Interviewer: What is the target?

Designer: Bacterial uL29, a protein of the large ribosomal subunit. Our nanobody sits against its helices and a short connecting loop. Every structure here is computed, and each verdict on binding reflects a prediction about the interface, not a measurement.

Interviewer: The target reads: MDMTEIRQFNIEELLSKLKETRKEHMDLRFKKASMQLSDTTQIKKIKKDIARLETRLTELRFLKGDNDDASK

The starting nanobody reads: QVQLQESGGGLVQPGGSLRLSCAASGSVSSIITMGWYRQPPGKQREWVATISRRGRTMYADSVKGRFAISRDNAKNTVYLQMNDLKPEDTAVYYCNAISETSNSWGQGTQVTVSS

Folding the sequences together gives this model.
Amino acid sequence: MDMTEIRQFNIEELLSKLKETRKEHMDLRFKKASMQLSDTTQIKKIKKDIARLETRLTELRFLKGDNDDASK
Amino acid sequence: QVQLQESGGGLVQPGGSLRLSCAASGSVSSIITMGWYRQPPGKQREWVATISRRGRTMYADSVKGRFAISRDNAKNTVYLQMNDLKPEDTAVYYCNAISETSNSWGQGTQVTVSS
Repeated sequence: MDMTEIRQFNIEELLSKLKETRKEHMDLRFKKASMQLSDTTQIKKIKKDIARLETRLTELRFLKGDNDDASK
Repeated sequence: QVQLQESGGGLVQPGGSLRLSCAASGSVSSIITMGWYRQPPGKQREWVATISRRGRTMYADSVKGRFAISRDNAKNTVYLQMNDLKPEDTAVYYCNAISETSNSWGQGTQVTVSS
């Protein structure tokens, strides 16, 4: 998932996507622990996706609050 | 519930300039950011620039120093001033608006940079 795709989510979608992606991360870690994961680069990719989603959510929440301050 | 209408696209020579406009209507008070994306021929859509209601701007590295995003809050309109245009800037340009619960897109305007 790249940043162009992530920038298109609204706050509600970001929260939903984070929940799904965090569950996927847990599932991949279980597969690795049970020697069922042949491509371990998937864990690195999913961790990067989570970090990007969290960063974008923080950004949108900041900009929403910043807009309110500007109206004062 | 936000409607977006782009305009200002066209054919321009390399090194030329164009100004795109995006007028927003509907639930405009809920918009957190507006911005521009583009889809070059045969490629995936890519982010270009974003502006907040307060006027905070962000740009993709490929357009920094050449493009300028601005807004007129009274008209609920966002502009993209595109300078020093290159053939690689050829794309359909889409306006986008993000709110807490919605994501809205215009239909796009074609920009073609060719000699």

Numbering is sequential along each chain, and all changes are in the nanobody. What about methionine 58 to glutamate with serine 102 to tyrosine?

Designer: Met58 grazes target Arg7 and Glu59, and Ser102 grazes target Asn10. The mutant scores above the start and becomes the baseline. Glu58 forms a salt bridge with Arg7, probably outweighing repulsion from Glu59, though Tyr102 may also contribute.

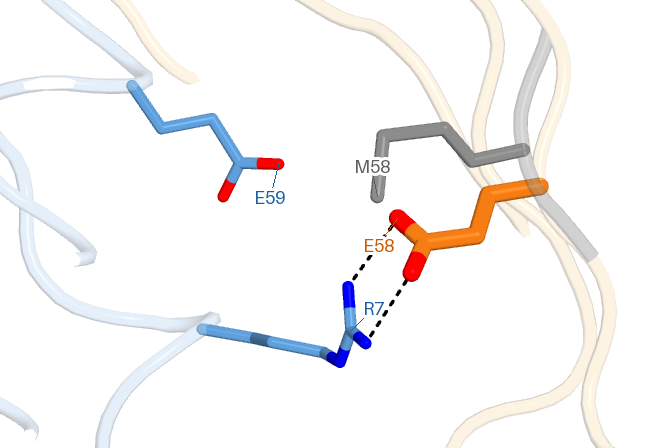
Methionine 58 to glutamate near target Arg7 and Glu59, with the old side chain gray, the new orange and target residues blue. Each close-up shows one of several predicted models, with close polar atoms joined by dashes; the text counts only contacts that most of the models share.

Interviewer: Arginine 53 to glycine with arginine 54 to isoleucine?

Designer: Arg53 rests against target Asn67, while Arg54 contacts target Ala70 and pairs with Asp66. Predicted binding is greatly reduced. Gly53 hardly reaches Asn67, and Ile54 keeps only packing against Asp66. Glycine may loosen CDR2, but either change could be responsible.

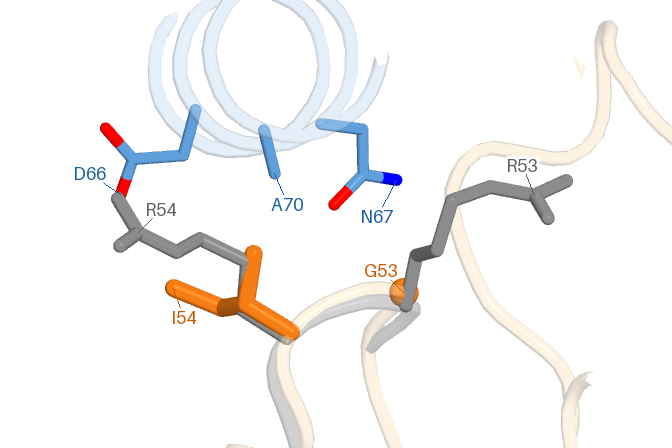
Arginine 53 to glycine and arginine 54 to isoleucine, with target Asp66, Asn67 and Ala70.

Interviewer: Glutamate 58 to leucine?

Designer: Glu58 holds the salt bridge to target Arg7. Predicted affinity decreases. Leucine makes only glancing contact, which suggests that the charge pairing is worth having even beside target Glu59.

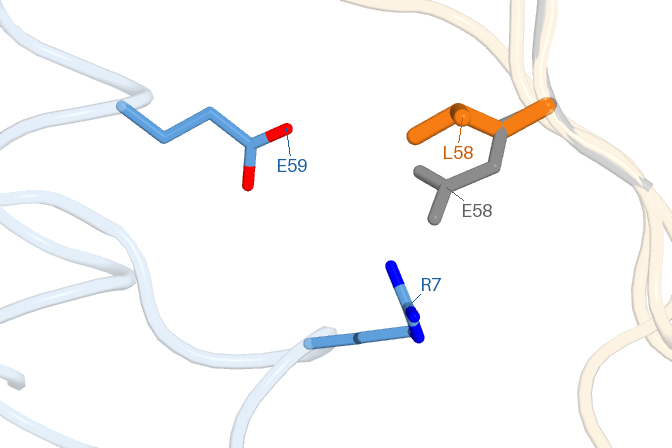
Glutamate 58 to leucine, with target Arg7 and Glu59.

Interviewer: Arginine 54 to lysine with isoleucine 98 to leucine?

Designer: Arg54 pairs with target Asp66, and Ile98 lies against target Gln8, Asn10 and Leu60. Predicted binding is essentially unchanged, so the baseline stays. Lys54 bridges to Asp66 and Asp69, while Leu98 trades Gln8 for Phe9. Both changes preserve side-chain character, which may explain the tolerance.

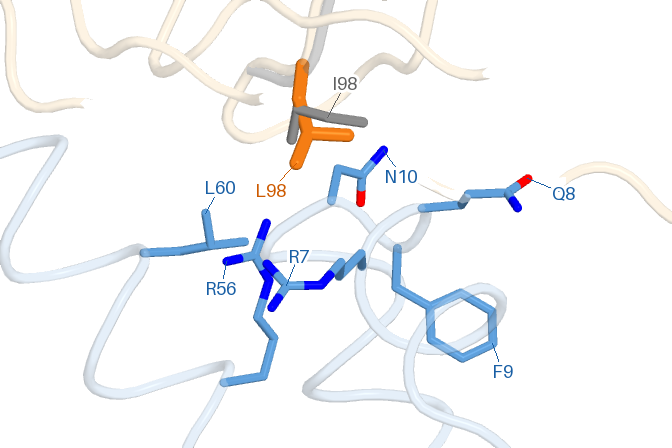
Isoleucine 98 to leucine, with target Gln8, Phe9, Asn10 and Leu60.

Interviewer: Tyrosine 102 to arginine?

Designer: Tyr102 only brushes target Asn10. The mutant scores about level with the baseline and is not kept. Arginine is equally peripheral, and new hydrogen bonds from binder Asn103 come with lost contacts elsewhere. This side chain seems to matter little.

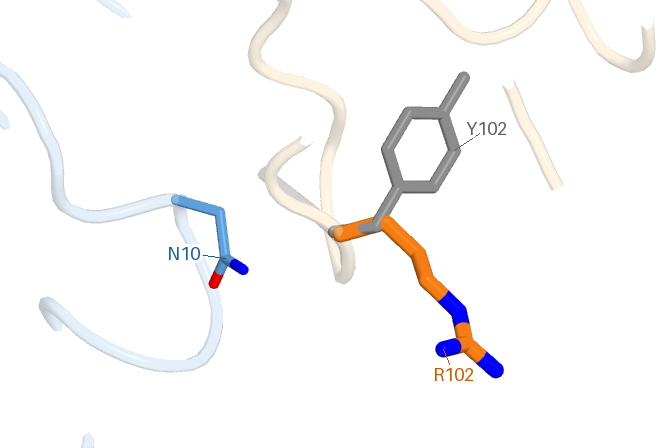
Tyrosine 102 to arginine, with target Asn10.

Interviewer: Isoleucine 98 to tyrosine with serine 99 to threonine?

Designer: Ile98 nestles among target Gln8, Asn10 and Leu60, while Ser99 skims target Asn10 and Ile11. The pair is predicted to impair binding severely. No reliable bound arrangement emerges, so a ring too bulky for position 98 is only a guess.

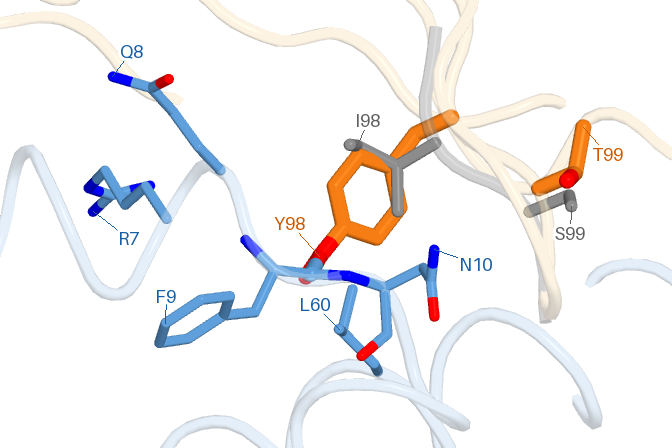
Isoleucine 98 to tyrosine and serine 99 to threonine, with target Gln8, Asn10 and Leu60.

Interviewer: Serine 52 to isoleucine, serine 99 to aspartate and threonine 101 to leucine?

Designer: Ser52 lightly touches target Leu63, and Ser99 the target's Asn10 and Ile11. Thr101 contacts target Glu12 and makes a backbone hydrogen bond to Asn10. Predicted binding is reduced. Leu101 keeps those contacts and Ile52 packs against Leu63, but binder Ile98 loses Leu60, perhaps because CDR3 shifts.

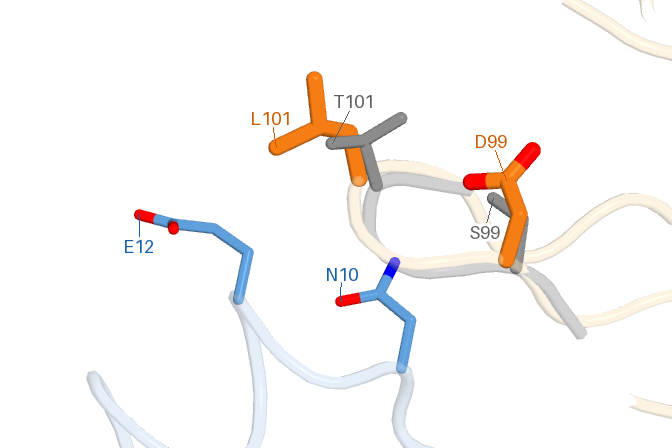
Threonine 101 to leucine and serine 99 to aspartate, with target Asn10 and Glu12.

Interviewer: Isoleucine 32 to phenylalanine with arginine 53 to isoleucine?

Designer: Ile32, in CDR1, sits against target Ile11, Leu63 and Lys64, with a backbone hydrogen bond to Asn67. Arg53 also touches Asn67. Predicted affinity decreases sharply. Phe32 reaches Leu60 too, but backbone bonds from binder positions 31 and 32 to Asn67 disappear. The ring may push the loop out of place.

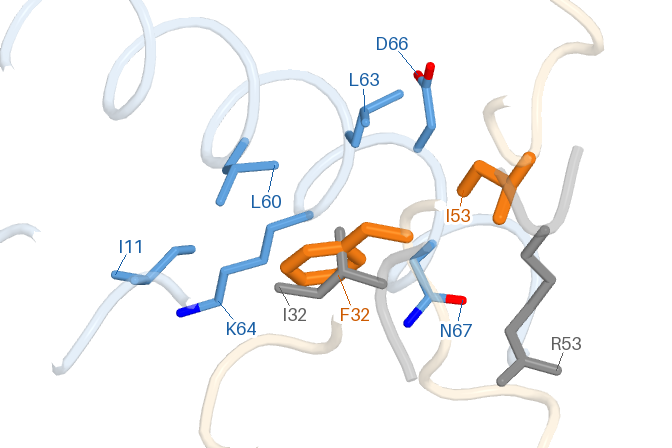
Isoleucine 32 to phenylalanine and arginine 53 to isoleucine, with target Ile11, Leu60, Leu63, Lys64 and Asn67.

Interviewer: Arginine 54 to alanine?

Designer: Arg54 has its salt bridge to target Asp66 and contact with Ala70. This change is predicted to improve binding and joins the baseline. Binder positions 53 and 54 both gain backbone hydrogen bonds to target Asn67, although position 31 loses its own and binder Glu100 loses its salt bridge to target Lys64. A small side chain plausibly lets CDR2 settle closer.

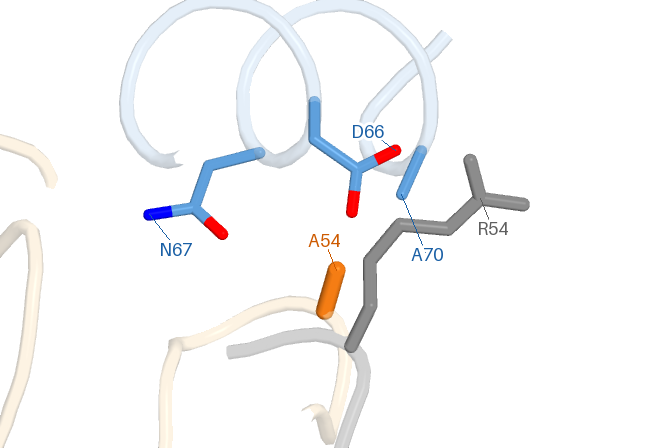
Arginine 54 to alanine, with target Asp66, Asn67 and Ala70.

Interviewer: Serine 52 to asparagine, alanine 54 to proline and isoleucine 98 to proline?

Designer: Ser52 skims target Leu63 and Asn67, Ala54 bonds to Asn67, and Ile98 contacts target Gln8, Asn10 and Leu60. The mutant scores far below the baseline. Its placement is uncertain. Proline restricts the backbone and lacks an amide hydrogen, so either loop could be disrupted.

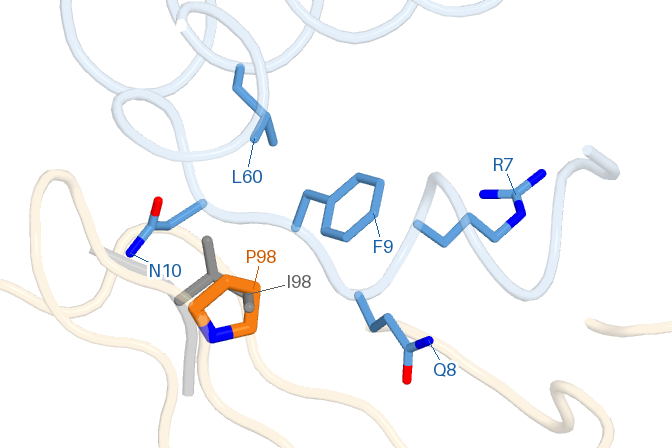
Isoleucine 98 to proline, with target Gln8, Asn10 and Leu60.

Interviewer: Isoleucine 32 to valine with serine 99 to arginine?

Designer: Ile32 covers target Ile11, Leu63 and Lys64, while Ser99 just meets Asn10 and Ile11. Together these are predicted to diminish binding greatly. Valine no longer reaches Ile11, Arg99 remains marginal, and binder Ile98 loses target Leu60. Thinner hydrophobic packing is a likely cause.

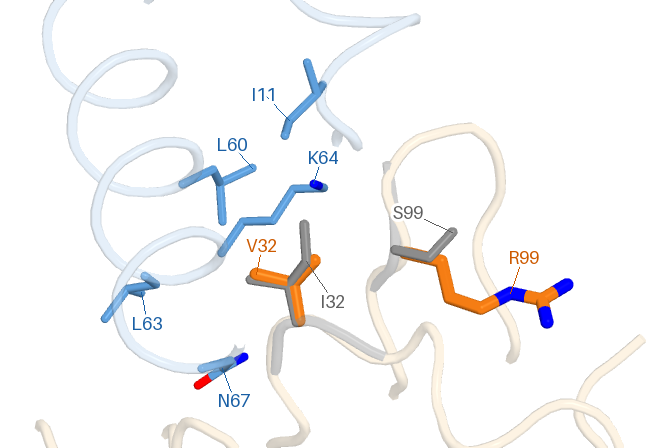
Isoleucine 32 to valine and serine 99 to arginine, with target Ile11, Leu60, Leu63 and Lys64.

Interviewer: Threonine 50 to alanine, arginine 53 to serine and tyrosine 102 to methionine?

Designer: Thr50 has no consistent target contact, Arg53 packs and bonds with target Asn67, and Tyr102 brushes target Asn10. Predicted affinity increases, and all three are carried forward. Ser53 keeps the backbone bond, and binder Ala54 now also packs against Asn67. Less bulk in CDR2 may help, but no single change can be credited.

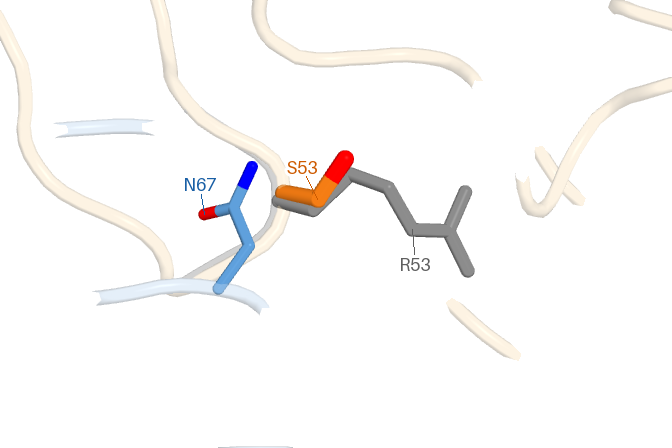
Arginine 53 to serine, with target Asn67.

Interviewer: Serine 52 to aspartate, serine 99 to leucine and asparagine 103 to lysine?

Designer: Both serines touch the target lightly, while Asn103 hydrogen-bonds to the backbone of target Gln8. Predicted binding is strongly reduced. With no dependable model of the complex, losing that bond is just one possible explanation.

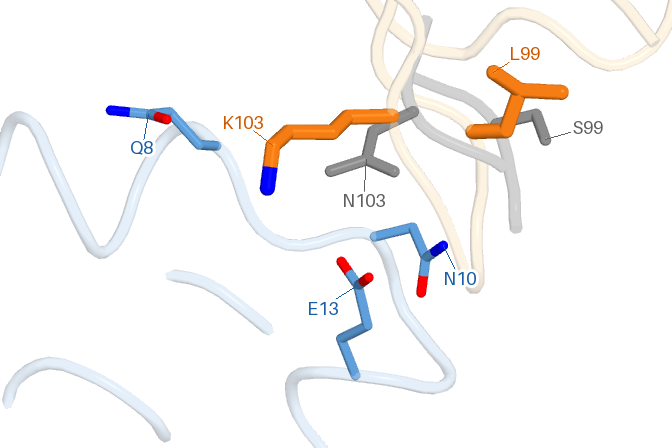
Asparagine 103 to lysine and serine 99 to leucine, overlaid on the baseline's pose, with target Gln8, Asn10 and Glu13.

Interviewer: Alanine 54 to arginine with methionine 102 to serine?

Designer: Ala54 lies against target Asp66 and Asn67, bonding to the latter, and Met102 grazes target Asn10. The mutant scores well below the baseline. The Asp66 salt bridge returns, but binder positions 32, 53 and 54 lose their backbone bonds to Asn67. Again, close approach seems more valuable than this charge pair.

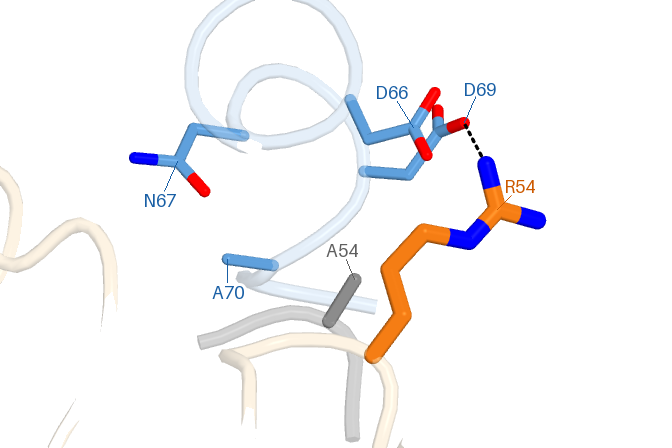
Alanine 54 to arginine, with target Asp66, Asn67, Asp69 and Ala70.

Interviewer: Glutamate 100 to phenylalanine?

Designer: Glu100 packs against target Ile11 and makes backbone-to-backbone hydrogen bonds with Ile11 and Glu12. Predicted affinity decreases steeply. No convincing pose is found, but the ring may crowd the site and prevent that backbone pairing.

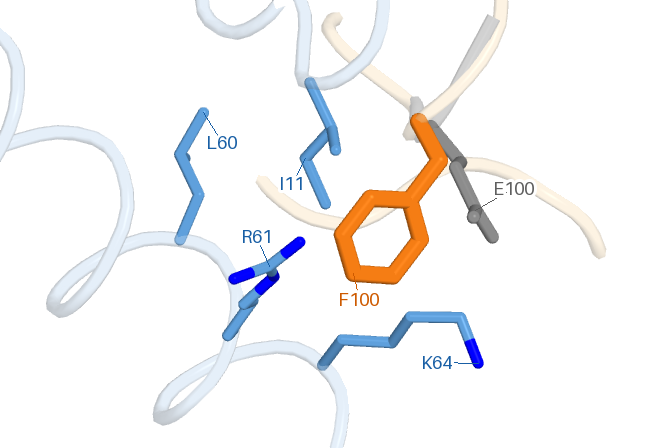
Glutamate 100 to phenylalanine, overlaid on the baseline's pose, with target Ile11, Leu60, Arg61 and Lys64.

Interviewer: Serine 53 to aspartate with asparagine 103 to leucine?

Designer: Ser53 bonds to target Asn67, and Asn103 to the backbone of target Gln8. These changes are predicted to impair binding heavily. The complex cannot be modelled with confidence. Leucine's side chain cannot hydrogen-bond, and aspartate brings negative charge toward target Asp66, so either could contribute.

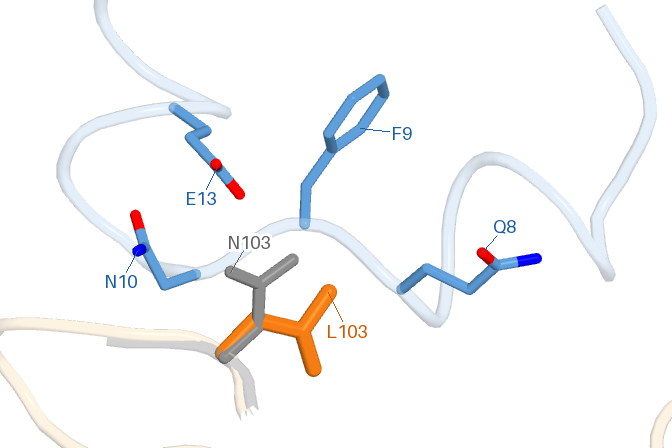
Asparagine 103 to leucine, overlaid on the baseline's pose, with target Gln8, Phe9, Asn10 and Glu13.

Interviewer: Which design comes out best?

Designer: The one carrying Ala50, Ser53, Ala54, Glu58 and Met102. Its predicted binding is greatly improved over the start, with a confidently modelled interface.

Its sequence is: QVQLQESGGGLVQPGGSLRLSCAASGSVSSIITMGWYRQPPGKQREWVAAISSAGRTEYADSVKGRFAISRDNAKNTVYLQMNDLKPEDTAVYYCNAISETMNSWGQGTQVTVSS

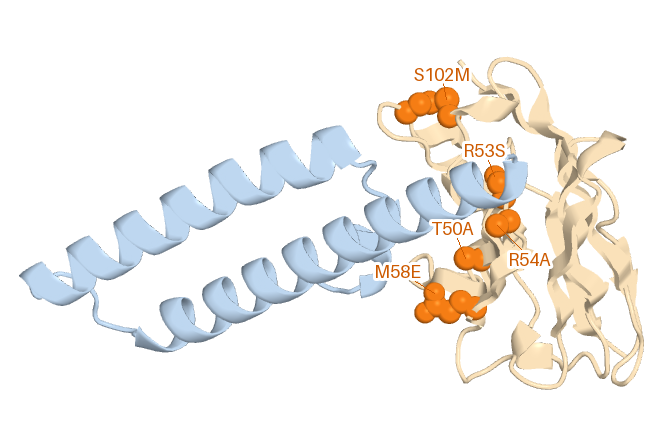
The final complex, with the target pale blue, the binder pale orange and side chains that differ from the start as orange spheres.

Interviewer: What does this target want from a binder?

Designer: The predictions favor medium-sized aliphatic side chains: isoleucine at 32 against target Ile11 and Leu63, and isoleucine or leucine at 98 against Leu60. They favor alanine at 54 and accept serine at 53, with both backbones bonding to target Asn67, and they favor glutamate at 58 facing target Arg7.

In CDR3, binder Glu100, Thr101 and Asn103 supply hydrogen bonds along the target's Gln8 to Glu12 stretch, while position 102 appears permissive. Framework Tyr37, Trp47 and Trp105 pack around target Thr4, Arg7 and Gln8.

The predictions disfavor phenylalanine at 100 and arginine at 54. On the weaker evidence of combined changes, they also argue against rings at 32 or 98, prolines in the contact loops, and replacing binder Ser52, Ser99 or Asn103.